An arginine sits among the nonpolar side chains of a helix in the target, a YqcC-like domain-containing protein. The binder is an antibody Fv whose heavy chain (HC) meets this arginine with a glutamate, while its light chain (LC) lies farther along the helix. Structures and binding effects alike are computed, not measured.

Target: MSDQAEVYDELAAALRELEATMRATNLWRMEEPEARAFNSQQPFCIDTMSMPQWLRYIFIARLQILVDNRAPLPASCDVAPAVDAWLIQDGAGAQDRALMKKVVEDIDRLVTHN

Starting Fv: VH: QVQLQESGPGLVKPSETLSLTCTVSGFSVNGSAWHWVRQAPGKGLEWLGVIEVGVWIFYNTPFTSRLTISVDTSKNQFSLKLSSVTAADTAVYYCAREVNFYFEHWGQGTLVTVSS VL: EIVLTQSPDFQSVTPKEKVTITCRASQSVSNRLHWYQQKPDQSPKLLIKHASTLESGIPSRFSGSGSGTDFTLTINSLEAEDAATYYCQQGFVQPYTFGQGTKLEIK

Folding the sequences together gives this model.
């Protein structure tokens, strides 16, 4: 018996923890990007939205679809470095960076499946 | 103007590794979603996998043990390696760029034949 | 994996006729269903994105409709140049999948 059904439950919980952490660090309450912002051709849509907007409206949304459909998981996922880099540039304090880095690293680990 | 061009050997022997490179011009390979799609002669399109640079790498289920997709940012290229090929891997291979869940840009395709 | 089933597999058509091609998904793909045209020895070309949005530069005789599981590509008044194979593709969840294709030929 594979623990893969448990992985989706754990991923769902990790997504809720990411939302909770974003709320606690004042990163959740962002305006929804305009429809054309999702057509960005830049990494993380950096020219049309912020990293918190990308996390909420793209990353979490896509992972929730994976969970809801029990879809296959990617071979690797490594979003945490980009999140930490953005938080440094944004001037976030060490505590907020540590909390955000941990929850995104947990998601990266859970999603990475080979 | 974004352009994609596949390159690599057109003939590969069975059991060897098929290796292709997609050269991207007019746009940076970094931070985008770059796909490989193939089409066996007379058949339909088959999605192989993606590298979403800085995010994740995903291989279609039949290929998870044989497929590697990678990027070389210094050359503005991304690549495909498919190991242990058989005649069933004979196909035209396309590289493609995803925008907003659809494939807006495609390479011209390159035929790879697996034969002794 | 989400299976996309197109209908028909093949159709021989007369110019100026209305042509309808369907794509049925094995589960909901929301509006993330896209249509491509492929002519012999060419790469696929995007026609319709997100079920109903016409790609820039595509003639207005092409249209798309549907959501969820049932989608339709329509060619209003077929032109000779529209002889090609047509594919639907879902971008809802990876692995992305294509329909098996619909080949249109001119009578």
């Amino acid at each position: 018996m594979s623990d893969q059904a448990e992985v989706y439950d754990e991923l769902a919980a990790a997504l809720r923890e990411l939302e909770a952490t974003m709320r606690a660090t004042n990163l959740w309450r962002m305006e929804e990007p305009e429809a054309r912002a999702f057509n960005s051709q830049q990494p993380f849509c950096i020219d049309t939205m912020s990293m918190p907007q990308w996390l909420r409206y793209i990353f979490i949304a896509r992972l929730q679809i994976l969970v809801d459909n029990r879809a296959p998981l990617p071979a690797s996922c490594d979003v945490a470095p980009a999140v930490d880099a953005w938080l440094i540039q944004d001037g976030a304090g060490a505590q907020d960076r540590a909390l955000m880095k941990k929850v995104v690293e947990d998601i990266d680990r859970l999603v990475t499946h080979n | 103007q974004v352009q994609l061009q596949e390159s690599g050997p057109g003939l590969v022997k069975p059991s060897e590794t098929l290796s292709l490179t997609c050269t991207v011009s007019g746009f940076s390979v970094n931070g985008s979603a770059w796909h490989w799609v193939r089409q066996a002669p007379g058949k339909g399109l088959e999605w192989l996998g993606v590298i979403e640079v800085g995010v994740w790498i995903f291989y279609n289920t039949p290929f998870t043990s044989r497929l590697t997709i990678s990027v070389d940012t210094s050359k503005n290229q991304f690549s495909l390696k498919l190991s242990s090929v058989t005649a069933a891997d004979t196909a035209v291979y396309y590289c493609a760029r995803e925008v907003n869940f659809y494939f807006e840009h495609w390479g011209q395709g390159t035929l790879v034949t697996v034969s002794s | 994996e989400i299976v996309l089933t197109q209908s028909p597999d093949f159709q021989s058509v007369t110019p100026k006729e209305k042509v309808t091609i369907t794509c049925r998904a094995s589960q909901s793909v929301s509006n993330r269903l896209h249509w491509y045209q492929q002519k012999p020895d060419q790469s696929p070309k995007l026609l319709i994105k997100h079920a109903s949005t016409l790609e820039s530069g595509i003639p207005s005789r092409f249209s798309g409709s549907g959501s969820g599981t049932d989608f339709t590509l329509t060619i209003n008044s077929l032109e000779a140049e529209d002889a090609a194979t047509y594919y639907c593709q879902q971008g809802f969840v990876q692995p992305y999948t294509f329909g098996q294709g619909t080949k249109l030929e001119i009578k």

Numbering is sequential along each chain, and residues without HC or LC belong to the target. The arginine is R62, and its salt-bridge partner is HC E52.

## Mutant 1

The edits are F to Y at HC position 101 and F to L at LC position 92. Predicted binding is stronger than for the starting design. HC Y101 rests against R62, which the phenylalanine only grazes, while LC L92 keeps the contact with I65. Neither edit is tested alone, and both enter the running best.

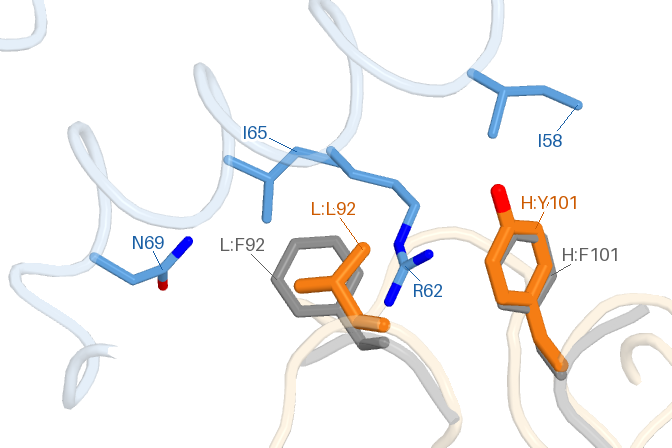
F to Y at HC position 101 and F to L at LC position 92 near R62 and I65, with old side chains gray, new ones orange and target residues blue. In every panel, a dashed line is a polar contact in that particular model; a bond that most other predictions lack is treated as absent in the text.

## Mutant 2

V to Y at HC position 55, with I to D at HC position 57, is likely detrimental to binding. Both CDR-H2 residues keep their backbone hydrogen bonds and add new bonds, the tyrosine to R62 and the aspartate to S76. However, HC N100 loses its packing against F38, as does HC Y101 against R62, which may outweigh the additions. Neither edit is kept.

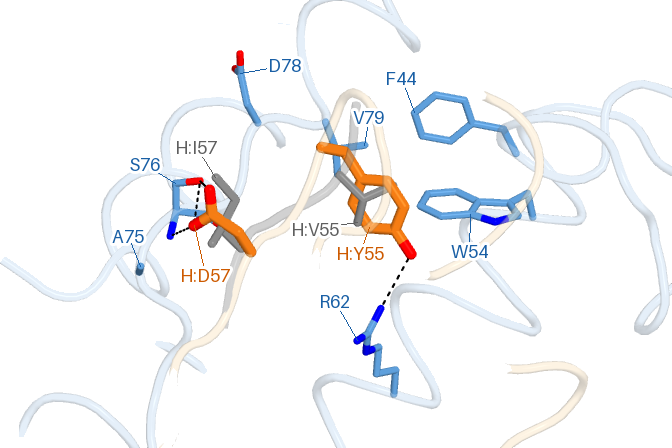
V to Y at HC position 55 and I to D at 57, with W54, R62 and S76.

## Mutant 3

For V to M at HC position 55 and I to V at HC position 57, the prediction is little change from the running best, which stays. Methionine trades F44 for F59 while still touching W54 and V79. HC position 57 holds A75 and S76 through its backbone, which valine can supply as readily as isoleucine.

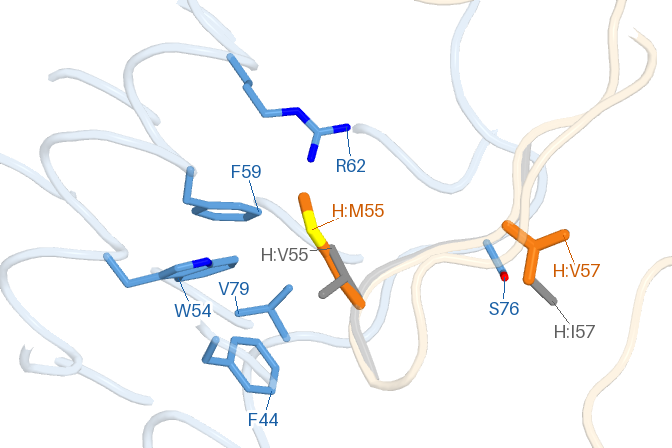
V to M at HC position 55 and I to V at 57, with F44, F59 and S76.

## Mutant 4

The computed outcome of F to Y at HC position 58, with L back to F at LC position 92, is an improvement. HC Y58 preserves the ring's packing along P72, L73 and P74 and adds a hydrogen bond to the P72 backbone, a plausible but unisolated source of the gain. LC F92 still meets I65, LC V93 gains L66, and LC P95 leaves P72. Both edits carry forward.

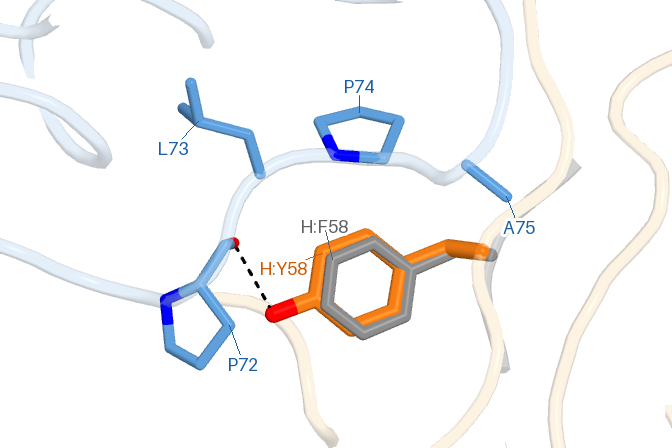
F to Y at HC position 58, beside P72, L73 and P74.

## Mutant 5

Introducing A to G at HC position 33 and N to P at HC position 100 is expected to weaken binding greatly. HC position 33 makes no lasting contact either way. Proline touches F38 and N39 but lacks the asparagine's hydrogen bond to N39. Its rigid ring may also distort CDR-H3, since HC V99 loses N39 and HC Y101 loses R62. The edits are dropped.

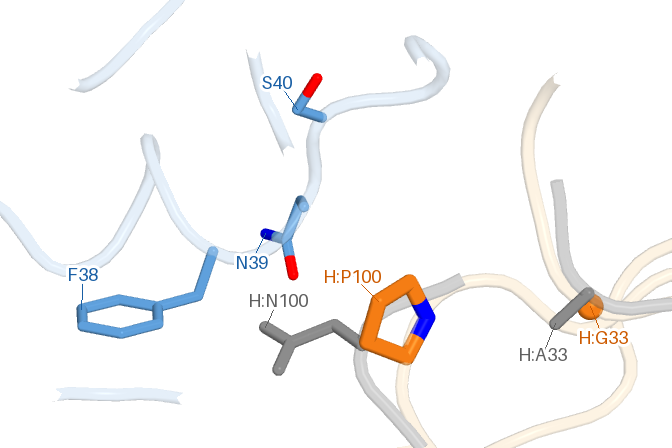
A to G at HC position 33 and N to P at 100, with F38 and N39.

## Mutant 6

With W to F at HC position 56 and V to S at HC position 99, modelled binding is far weaker than for the running best, which stands. Phenylalanine reaches the same partners as tryptophan (F59, R62, L63, P74 and C77) but may fill the space less fully. Serine gives up the valine's packing against N39 and Q41, and HC R97 and HC N100 lose packing too. Either edit could be responsible.

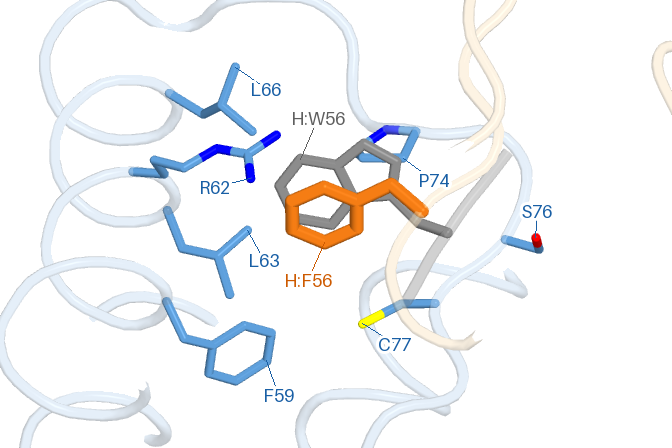
W to F at HC position 56, among F59, R62, L63 and P74.

## Mutant 7

G to A at HC position 54, with W to L at HC position 56, is likely very detrimental to binding and is not retained. Beforehand, the glycine skims F44, D78 and V79, and the tryptophan spans helix and strand. The mutant cannot be placed reliably, so no new contacts explain the loss.

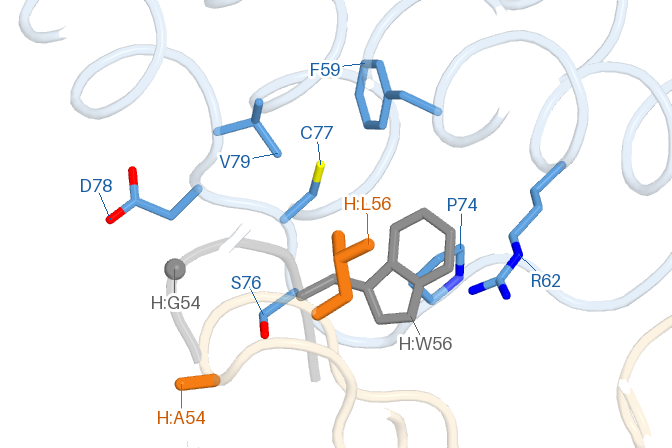
G to A at HC position 54 and W to L at 56, with F59, R62 and V79.

## Mutant 8

For G to V at HC position 31 and R to F at LC position 32, the prediction is a large regression. HC V31 presses against Q42 and P43, which glycine only brushes, while LC F32 loses the arginine's faint touch on I65. Packing against V79, N39 and R62 is disturbed elsewhere, suggesting that added bulk shifts the Fv. The running best holds.

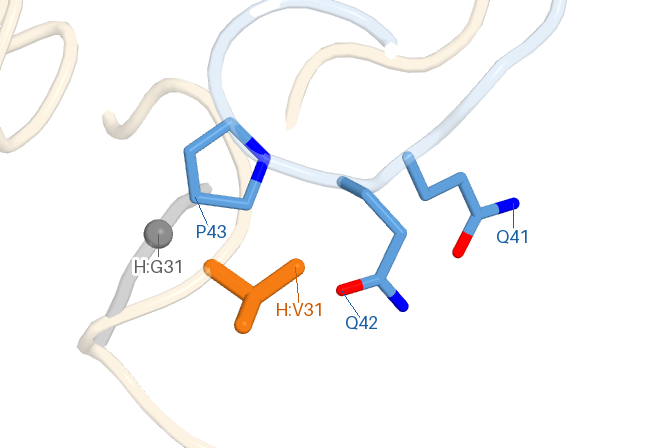
G to V at HC position 31 near Q42 and P43, with the old binder overlaid on the new pose.

## Mutant 9

The computed outcome of W to Y at HC position 56 and I to T at HC position 57 is a large loss, and both are discarded. No dependable structure emerges, so the fate of the contacts around F59 and the backbone bonds to A75 and S76 is unknown. An aromatic ring alone may be an insufficient substitute for the indole.

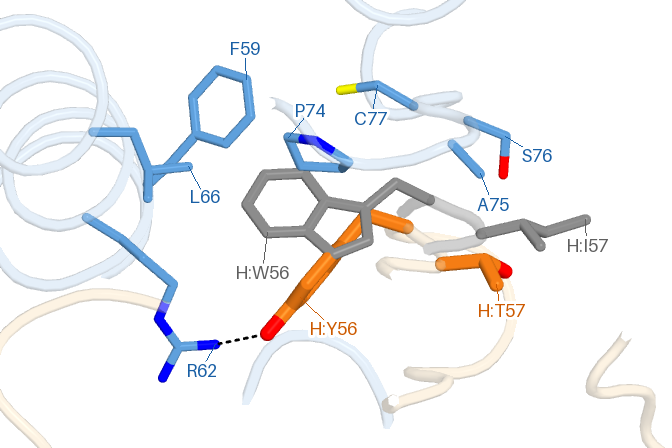
W to Y at HC position 56 and I to T at 57, with F59, A75 and S76.

## Mutant 10

Adding G to L at HC position 54 and Y to W at HC position 58 is expected to weaken binding. Leucine gains packing against P43 and F44, but neighbouring HC V55 loses V79. Tryptophan reaches L66 while surrendering both the packing and the hydrogen bond at P72. The larger residues seem to displace useful contacts, and neither stays.

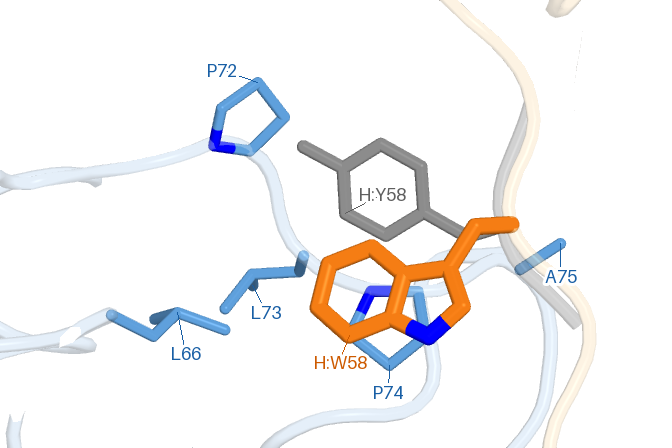
Y to W at HC position 58, with L66, P72 and P74.

## Mutant 11

With W to V at HC position 56 and Y to W at HC position 58, predicted binding falls far below the running best, which remains. Both replaced rings ordinarily touch P74. The new pose is too uncertain to reveal what takes their place.

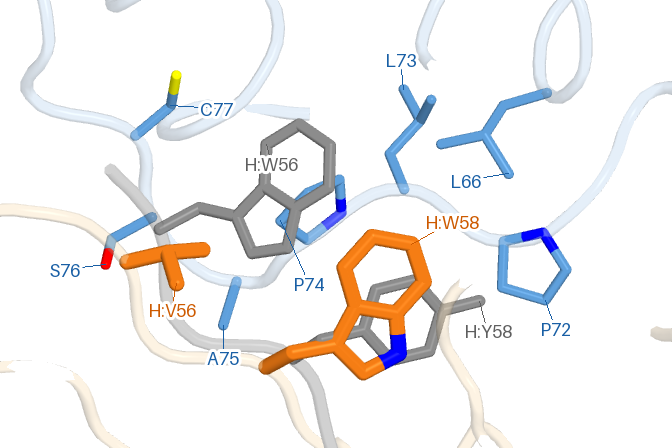
W to V at HC position 56 and Y to W at 58, with P72, P74 and C77.

## Mutant 12

Y to S at both HC positions 101 and 102 is likely about neutral for binding, and the tyrosines stay. Neither serine keeps a steady contact, so the packing against R62 and a glancing touch on N39 disappear. The HC Y101 contact thus appears dispensable, which cautions against using it to explain earlier results.

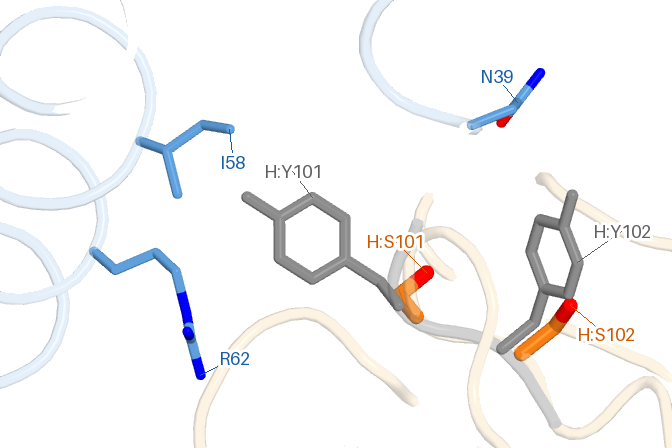
Y to S at HC positions 101 and 102, with N39, I58 and R62.

## Mutant 13

For I to F at HC position 57 and Y to Q at HC position 58, the prediction is a regression. Phenylalanine adds packing against A75 and S76. Glutamine hydrogen-bonds to the backbones of P72 and L73 but packs only against P74, suggesting that polar bonds do not replace a ring's broad face. Both are set aside.

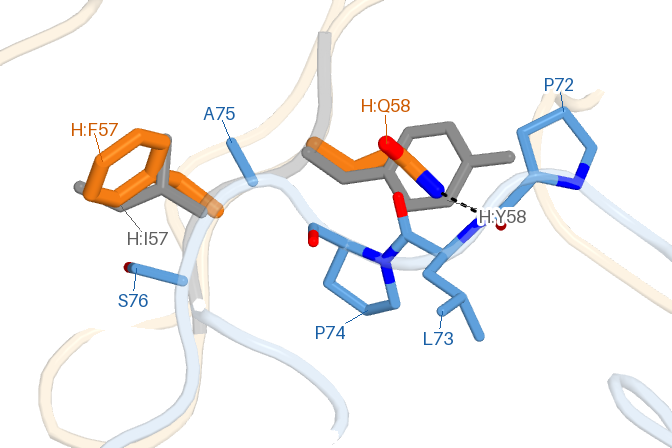
I to F at HC position 57 and Y to Q at 58, along P72 to S76.

## Mutant 14

The computed outcome of V to N at HC position 99 and N to W at HC position 100 is a large loss. Tryptophan reaches C45 and I58 and bonds to the F38 backbone, yet the hydrogen bond to N39 and the valine's packing are gone. A close fit around N39 may matter more than added surface. Neither edit survives.

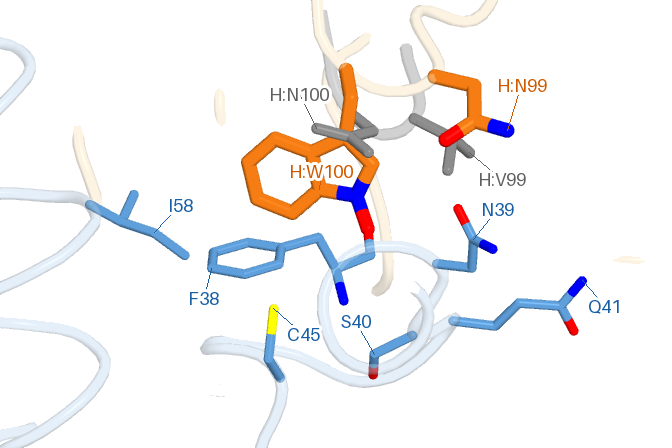
V to N at HC position 99 and N to W at 100, with F38, N39 and I58.

## Mutant 15

Introducing F to H at HC position 27 and Y to T at HC position 58 is expected to make binding much weaker. Histidine bonds to the Q41 backbone but loses Q42. Threonine, probably too short for this spot, leaves P72 and L73 and scarcely reaches P74. The running best is unchanged.

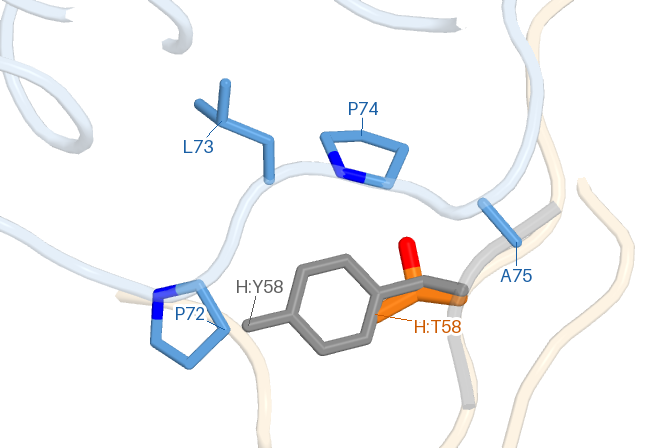
Y to T at HC position 58, beside P72, L73 and P74.

## Mutant 16

With N to P at HC position 100 and V to I at LC position 93, modelled binding is far weaker, and the pair is dropped. Isoleucine keeps I65 and L66, although LC F92 loses I65. Proline again removes the hydrogen bond to N39 and, being shared with mutant 5, is the likelier cause.

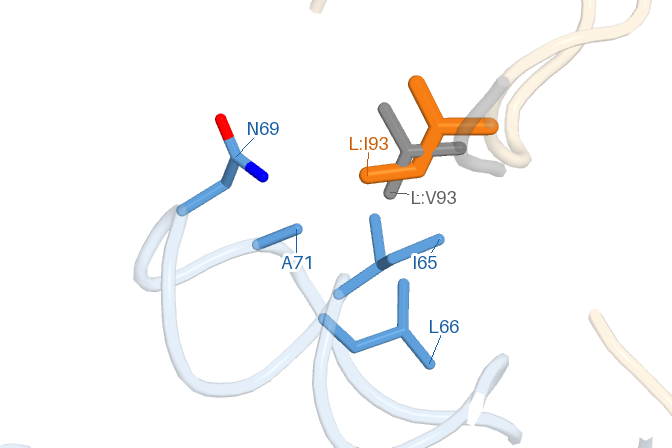
V to I at LC position 93, with I65 and L66.

## What the target favors

The overall best is mutant 4, predicted to bind far better than the start. It differs only by F to Y at HC positions 58 and 101.

Final Fv: VH: QVQLQESGPGLVKPSETLSLTCTVSGFSVNGSAWHWVRQAPGKGLEWLGVIEVGVWIYYNTPFTSRLTISVDTSKNQFSLKLSSVTAADTAVYYCAREVNYYFEHWGQGTLVTVSS VL: EIVLTQSPDFQSVTPKEKVTITCRASQSVSNRLHWYQQKPDQSPKLLIKHASTLESGIPSRFSGSGSGTDFTLTINSLEAEDAATYYCQQGFVQPYTFGQGTKLEIK

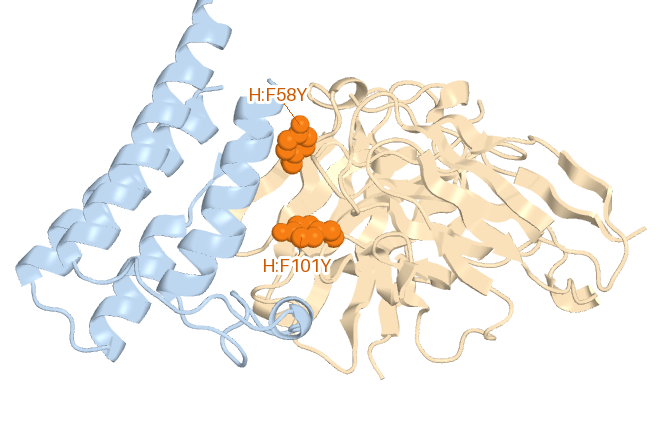
The final complex, with the target pale blue, the binder pale orange and side chains that differ from the start as orange spheres.

The predictions favor an interface built around CDR-H2. HC W56 lies between the helix and P74 and C77, while HC Y58 offers the P72 loop both a ring and a hydrogen bond. HC V55 and HC I57 pair with the target's backbone and tolerate modest nonpolar replacements. In CDR-H3, compact HC V99 and the amide of HC N100 suit N39, whereas HC positions 101 and 102 accept serine. Nonpolar LC F92 and LC V93 cover I65, and the HC E52 salt bridge persists but is untested.

Because the edits come in pairs, individual preferences remain inferences. The predictions argue against shrinking HC W56, replacing HC Y58, putting proline or tryptophan at HC position 100, or enlarging HC G31 and HC G54. New contacts seldom help here when they cost established ones.